Designing a nanobody against a thioesterase-like protein

A tyrosine, the only aromatic residue in a site rich in valine and leucine, sits on a strand near a helix of the target, a fluoroacetyl-CoA-specific thioesterase-like domain-containing protein from Actinomycetes. Every structure here, and every gain, loss or lack of change, is estimated by computation rather than measured.

Target sequence: MVREDDCATRWGNDGLMVLSTPAMLGLMEQTCVEVLAPVLAAGEMTVGVGVTLTHAAVAGCGEPVAYRVALTVVGRDVDVDFTVVGPTGTVLGHGSHRRRVVDRAAFLRRLPPPTG

Starting nanobody sequence: QVQLQESGGGLVQAGDSLRLSCAASGRISSSFSLGWFRQAPGKEREFVAGIDGRDGSIHYADFVKGRFTISRDNVKNTVYLQMNSLKPEDTAVYYCAALRLYETPYGDVDLTYWGQGTQVTVSS

Computed backbone of the complex, before any changes:
């Protein structure tokens, strides 16, 4: 479902209430994280390392949308192909995304300390 | 971390048999479909055999013609491919795959895991 928070007005497009490009990517990424979490080992997470998106059509706020996602896992590499469709089957967007399985503790040690 | 581990490949003579094994991690549950694919040099990866995770039905590619048998040990979470009467045309890298459909609030997700592959070479 397209929510007001996902619309272009939330992303700086006054008077335009449609599913935004950033929201389309965010919902895809959230879906990937949720599906992968139960199959990861304790202490593992995935991080995004790339994305492409073609935003082919618009959906208004409140319109139902669905993701069709194919996740392919080889070792630590996760390749994602996704399509976003509206209620009549119209392709609203499609693209690809890559994620990598990492150890959470090791990944956090590589971040710069908070400047705080 | 490896989720699917193939073993049992090697070099054999035409007419020989080989048994491939694929051990799935415990996080790859019995509800996953498990199967075998192969890829010869310069060819696309092609389906060989599979066991449906929901109903246990078994499917073979037409080229198998009764020569290969797939089986599954749910206790060991392992799928096997018994390959008999091997031909030089069977030379390929054999990949184990685990597949599951998830229904999420945002839509359907097809999740596929691939193993690293095991080489099977059949000399004439």
């Amino acid at each position: 479902m397209v929510r007001e928070d996902d619309c272009a007005t939330r992303w700086g497009n006054d008077g335009l209430m449609v599913l935004s490009t950033p929201a389309m990517l965010g919902l895809m990424e959230q879906t990937c994280v949720e599906v992968l979490a139960p199959v990861l080992a304790a202490g593992e997470m995935t991080v995004g390392v790339g994305v492409t998106l073609t935003h082919a059509a618009v959906a208004g706020c409140g319109e139902p949308v669905a993701y069709r996602v194919a996740l392919t896992v080889v070792g630590r590499d996760v390749d994602v192909d996704f399509t976003v469709v509206g209620p009549t089957g119209t392709v609203l967007g499609h693209g690809s995304h890559r994620r990598r399985v990492v150890d959470r503790a090791a990944f956090l040690r590589r971040l710069p300390p908070p400047t705080g | 971390q490896v989720q699917l581990q193939e073993s049992g490949g090697g070099l054999v003579q035409a007419g020989d048999s080989l048994r491939l094994s694929c051990a799935a991690s415990g996080r790859i549950s019995s509800s996953f479909s498990l199967g075998w694919f192969r890829q010869a040099p310069g060819k696309e990866r092609e389906f060989v055999a599979g066991i449906d995770g929901r109903d246990g039905s078994i499917h073979y590619a037409d080229f198998v013609k009764g020569r290969f048998t797939i089986s599954r040990d749910n206790v060991k979470n392992t799928v096997y491919l018994q390959m008999n009467s091997l031909k030089p045309e069977d030379t390929a890298v054999y990949y184990c795959a685990a597949l599951r459909l998830y229904e999420t609030p945002y839509g359907d997700v097809d999740l596929t895991y691939w193993g690293q592959g095991t080489q099977v070479t059949v000399s004439s």

Numbering is sequential along each chain, rather than following an antibody scheme. At the start, the binder's CDR3 and adjoining W114 form backbone hydrogen bonds with the target strand at Y67, V69, L71 and V73. Binder Y102, V109 and L111 pack against V35 on the target helix, while R27, F32 and Y113 meet target V39. All edits are in the binder, and each trial is built on and compared with the best design so far, called the working design.

1. Problem: What does Y113W do in CDR3? Solution: It is predicted to be harmless. Tryptophan packs against target V39 and V73 just as tyrosine does, so the larger ring seems to fit without adding anything. The starting sequence remains the working design.

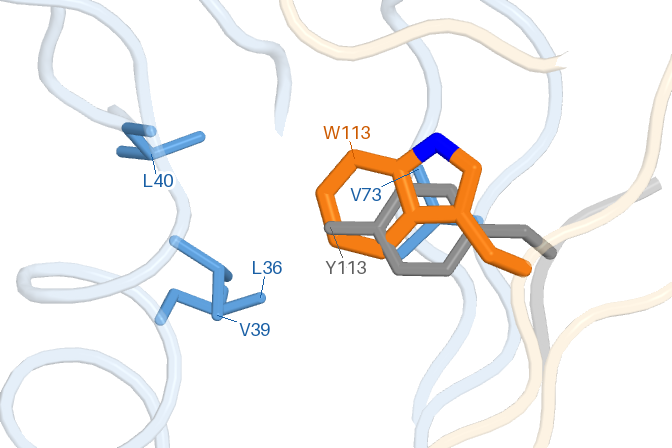
Y113W is shown with target L36, V39, L40 and V73, with the old side chain gray, the new one orange and the target's residues blue, as in all close-ups. The close-ups each come from a single predicted structure, whose polar contacts are dashed; only those that persist from model to model count as bonds in the text.

2. Problem: How does R27Y/L111I, spanning CDR1 and CDR3, fare? Solution: The pair is predicted to be harmful and is dropped. Binder R27 hydrogen-bonds to the backbone of target P38 and L40 and packs on V39, L40 and A41; tyrosine keeps only the packing on V39 and A41. Isoleucine at 111 still touches target L71 but trades V35 for V73, and binder V109 loses L71. Either the missing hydrogen bonds or the shifted packing could be responsible.

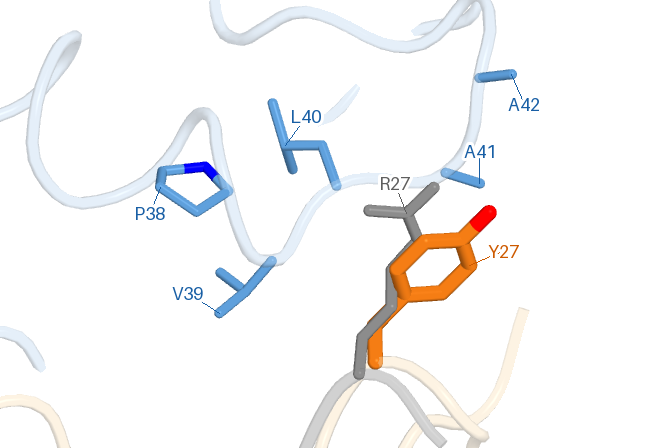
R27Y is shown beside target P38, V39, L40, A41 and A42.

3. Problem: What follows from L111Q alone? Solution: The prediction is that it is very harmful. Leucine lies against target V35 and L71, between helix and strand, whereas the glutamine variant cannot be placed on the target with confidence. A polar amide probably suits this greasy spot poorly, and leucine stays.

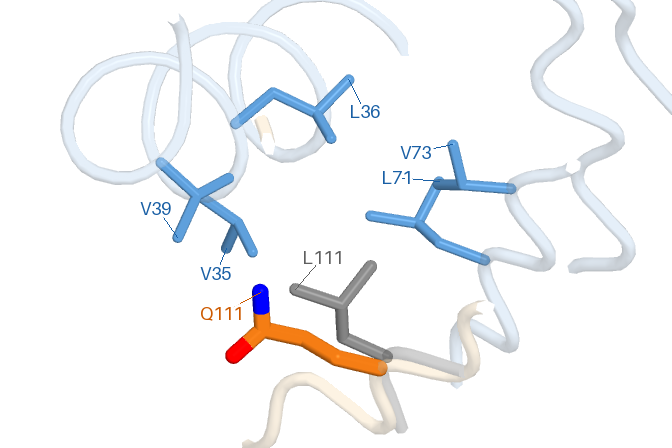
L111Q is overlaid on the working design's pose, near target V35, L36, V39, L71 and V73.

4. Problem: What does Y113I bring? Solution: This edit is predicted to be helpful and enters the working design. Isoleucine touches the same target residues as tyrosine, V39 and V73, so the contacts alone do not explain the gain. Since tryptophan makes no difference, a compact branched side chain may fit these valines better than a ring.

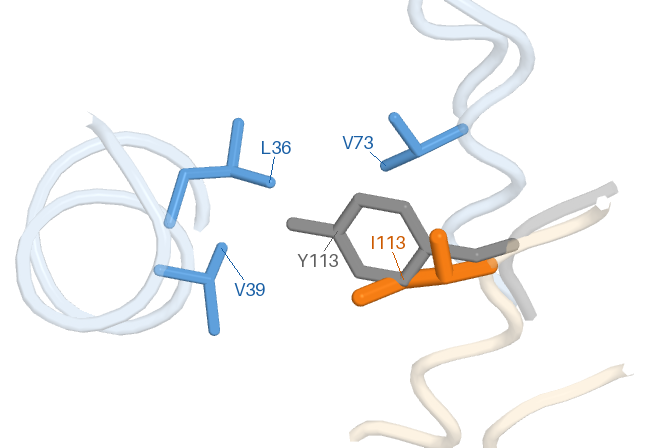
Y113I is shown with target L36, V39 and V73.

5. Problem: What comes of R27E/T104I/Y106W/L111R? Solution: Together they are predicted to be very harmful, and none is kept. Beforehand, binder R27 packs on target V39, L40 and A41, and T104 grazes target T31. Binder Y106 hydrogen-bonds to target R3 and the Y67 backbone and packs on L27 and Y67, while L111 meets target V35 and L71. Afterwards, no reliable pose emerges. A charge at 111 is a likely culprit given trial 3, though the other edits may contribute.

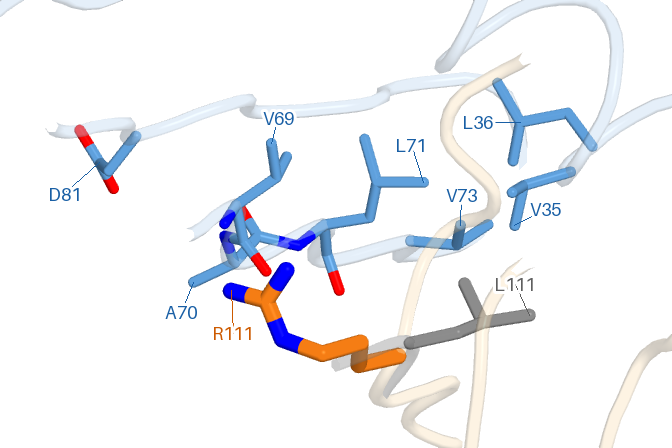
L111R is overlaid on the working design's pose, near target V35, L36, V69, L71 and V73.

6. Problem: How does T112L in CDR3 affect the design? Solution: It is predicted to be harmless, and the working design is unchanged. Both residues bond to target L71 and V73 through the backbone, which may be why the side chain matters little. Binder V109 and L111 lose their packing on target L71 at no evident cost.

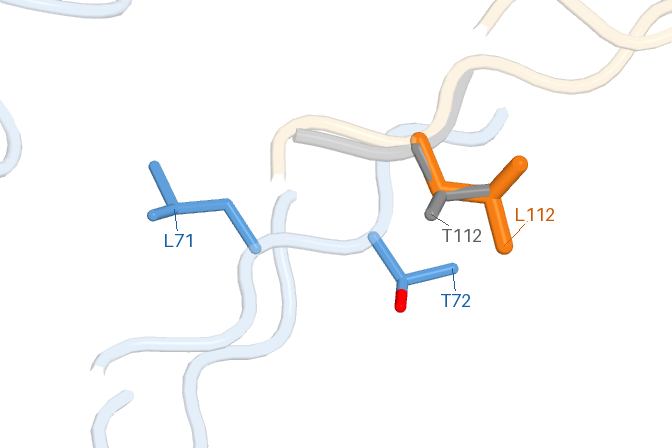
T112L is shown next to target L71 and T72.

7. Problem: What is the effect of Y102I/D110T, both in CDR3? Solution: The two are predicted to be helpful together and are carried forward. Position 102 still packs on target V35, and 110 keeps its backbone bonds to target V69 and L71. Binder Q3, in the framework, gains a hydrogen bond to the target V39 backbone, while V109 loses target L71. Threonine favors strand geometry more than aspartate does, and isoleucine may suit the valine, but neither edit can be credited separately.

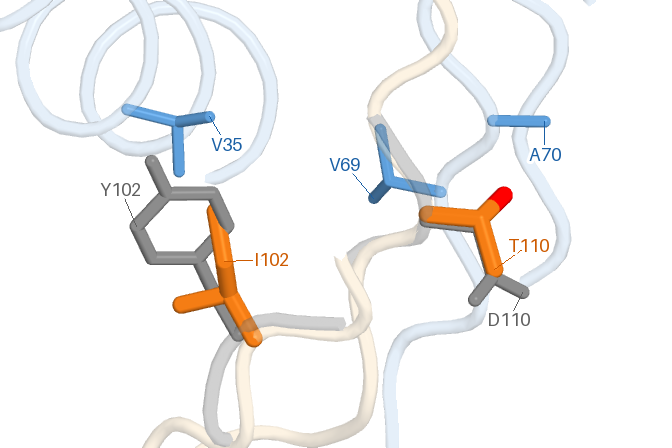
D110T and Y102I are shown with target V35, V69 and A70.

8. Problem: Where does S57R/I102Y/D108P/I113Y lead? Solution: The set is predicted to be very harmful and is discarded. Proline at 108 packs on target R68 and keeps the backbone bond to V69, but loses the one to Y67, plausibly because it has no amide hydrogen. The restored tyrosines touch target V35 (from 102) and V39 and V73 (from 113), yet they undo edits from helpful trials. Binder Q3 loses its hydrogen bond, and CDR2 position 57 makes no lasting contact either way.

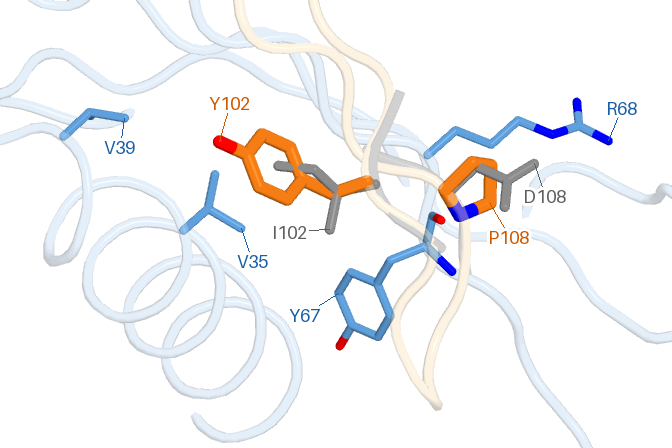
D108P and I102Y are shown with target V35, V39, Y67 and R68.

9. Problem: How does R54S/Y106T/G107S/T112L compare? Solution: This combination is predicted to be helpful and becomes the working design. Positions 106 and 112 keep their backbone bonds to the target strand, and serine at 107 brushes target T31 as well as Y67, which glycine already grazes. CDR2 position 54 has no steady contact before or after. Binder Q1 gains packing on target A41 and T110 on target A70, while V109 loses target V69. Threonine and serine may steady the paired strand, but the source of the gain is unresolved, and T112L alone is neutral in trial 6.

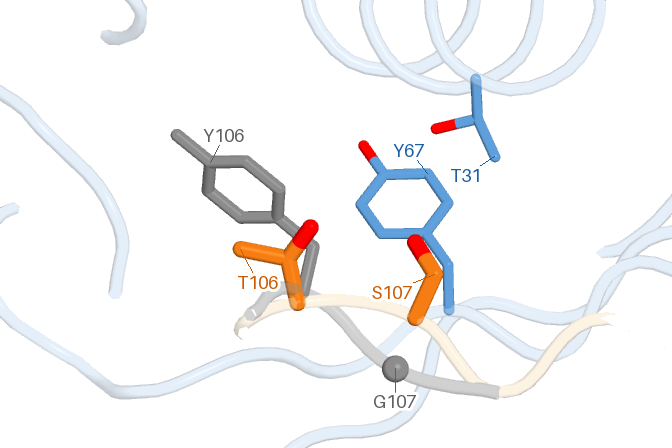
Y106T and G107S are shown beside target T31 and Y67.

10. Problem: What does G26P/S31K do in CDR1? Solution: Both together are predicted to be harmless, and neither is adopted. These positions lack lasting target contacts before and after, which probably explains the tolerance. A new hydrogen bond from binder S107 to target T31 brings no clear benefit.

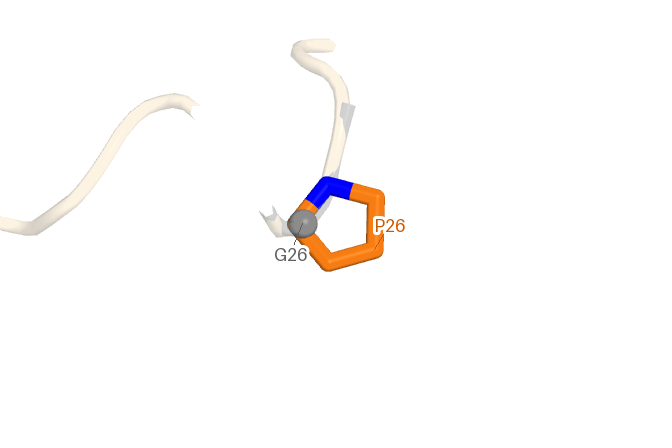
G26P is shown with no target residue near enough to draw.

11. Problem: What about I28L in CDR1? Solution: The swap is predicted to be harmless. Leucine packs on target V39 as isoleucine does, suggesting that either nonpolar shape serves. The working design keeps I28.

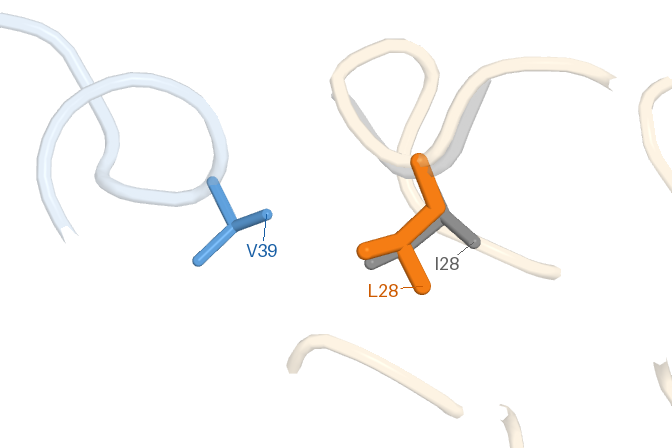
I28L is shown against target V39.

12. Problem: What happens with T104S in CDR3? Solution: It is predicted to be harmless and is not taken up. Neither residue holds a steady contact with the target, so removing a methyl group seems to matter little.

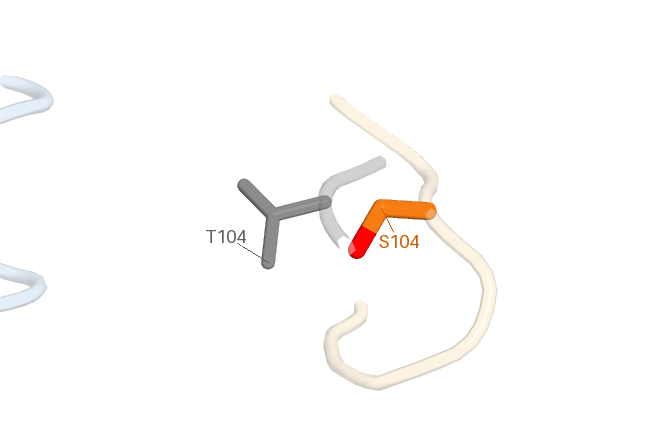
T104S is shown with no target residue in drawing range.

13. Problem: How does L101R in CDR3 fare? Solution: The prediction is that it is harmless, so L101 stays. Neither side chain engages the target, which is probably why a charge is tolerated here. Nearby, binder V109 gains target V69 and L112 gains target T72, while T110 loses target A70.

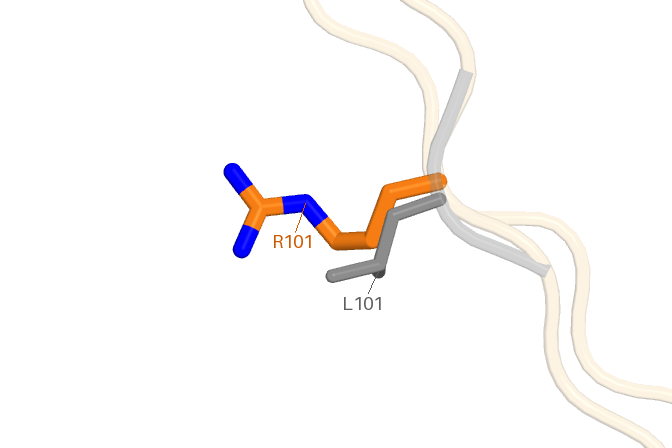
L101R is shown without target residues, none being close enough.

14. Problem: What results from E103P/T106K/S107G/I113Y? Solution: These edits are predicted to be very harmful and are left behind. Lysine at 106 keeps the backbone bond to target Y67 and adds a hydrogen bond to Q30 and a salt bridge with E34, and binder V109 and L112 gain target V69 and T72. However, binder Q3, I28 and F32 all lose target V39. Glycine at 107 no longer grazes target T31, position 113 still meets target V73, and 103 remains out of contact. The new polar bonds apparently cannot offset the losses around V39 or a change in loop shape.

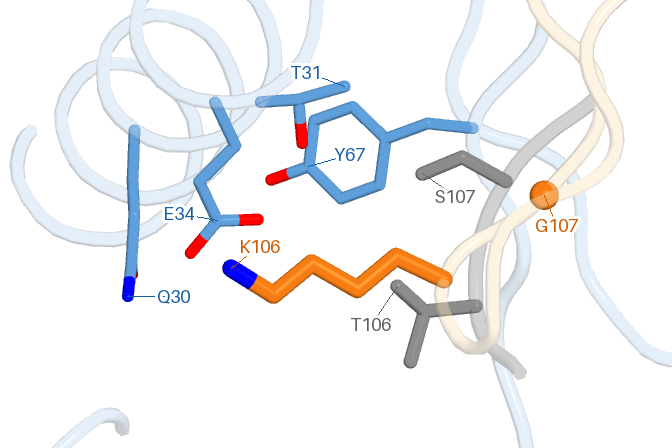
T106K and S107G are shown with target Q30, T31, E34 and Y67.

15. Problem: What does S107T/T110I/L112I/I113R do to the design? Solution: The group is predicted to be very harmful and is rejected. The backbone bonds from 110 and 112 survive, 107 still grazes target T31 and Y67, and binder L111 regains target L71, but 110 loses target A70. Arginine at 113 still touches target V73, bringing a charge to a nonpolar patch. Binder Q1 loses its hydrogen bond to target E44, and Q3 and R27 lose target V39. The arginine is a plausible cause, though it is not tested alone.

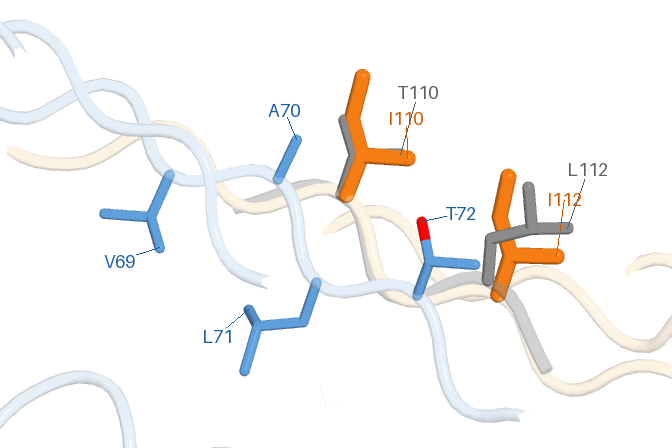
T110I and L112I are shown along target V69, A70, L71 and T72.

16. Problem: What is the effect of F32P/L111E, in CDR1 and CDR3? Solution: The pair is predicted to be very harmful and is not kept. Binder F32 packs on target V39 and L111 on target V35, and with both replaced the model finds no dependable arrangement. Glutamate fits the pattern of glutamine and arginine at 111, although the proline could also disturb CDR1.

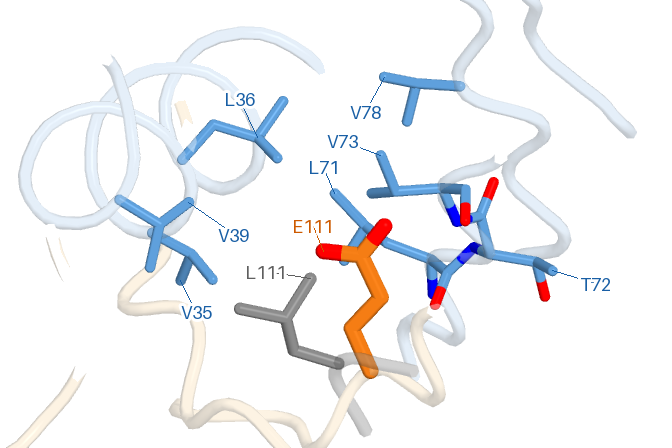
L111E is overlaid on the working design's pose, near target V35, L36, V39, L71 and V73.

17. Problem: How does I28V/I102T/T106P/T110E compare? Solution: The set is predicted to be harmful, leaving the working design in place. The smaller valine at 28 loses target V39, and the more polar threonine at 102 loses target V35. Proline at 106 gives up the backbone bond to target Y67 and packs on A66. Glutamate at 110 preserves threonine's contacts, and binder L111 and L112 gain target V39 and T72. The lost packing and strand bond probably outweigh these gains.

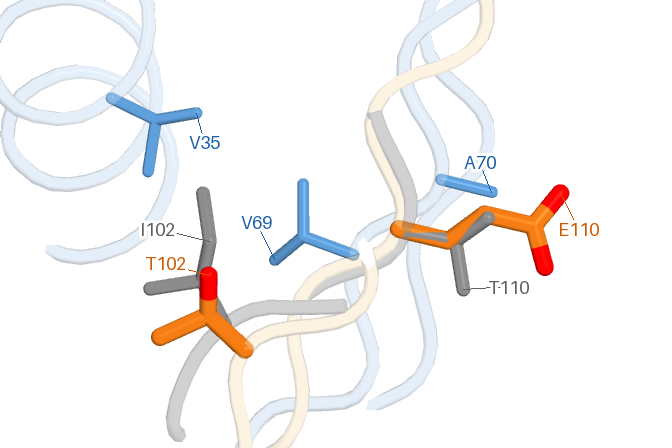
T110E and I102T are shown with target V35, V69 and A70.

The best design overall comes from trial 9 and carries R54S/Y102I/Y106T/G107S/D110T/T112L/Y113I. It is predicted to be far better than the start, with a confidently modelled interface.

Final nanobody sequence: QVQLQESGGGLVQAGDSLRLSCAASGRISSSFSLGWFRQAPGKEREFVAGIDGSDGSIHYADFVKGRFTISRDNVKNTVYLQMNSLKPEDTAVYYCAALRLIETPTSDVTLLIWGQGTQVTVSS

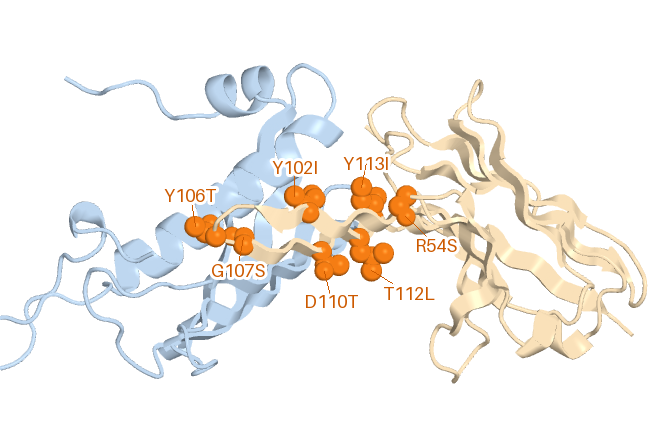
The whole final complex is shown with the target pale blue, the binder pale orange and the side chains that differ from the start as orange spheres.

The predictions favor a binder that pairs with the target strand from Y67 to V73 through the backbones of positions 106, 108, 110, 112 and 114. Side chains can vary at several of these, with threonine at 106 and 110 in the best design, but proline at 106 or 108 costs a bond to target Y67 and is best avoided.

They also favor nonpolar cover for the target's valines: binder I102, V109 and L111 on V35, I28 (or leucine) and F32 on V39, I113 on V73 and W114 on V74. The clearest single-edit evidence supports leucine over glutamine at 111 and isoleucine over tyrosine at 113. Binder R27 and Q3 add hydrogen bonds to the target backbone at L40 and V39. Polar or charged residues at 111 are disfavored, as, less certainly, are arginine at 113 and new polar contacts that come at the expense of those with target V39.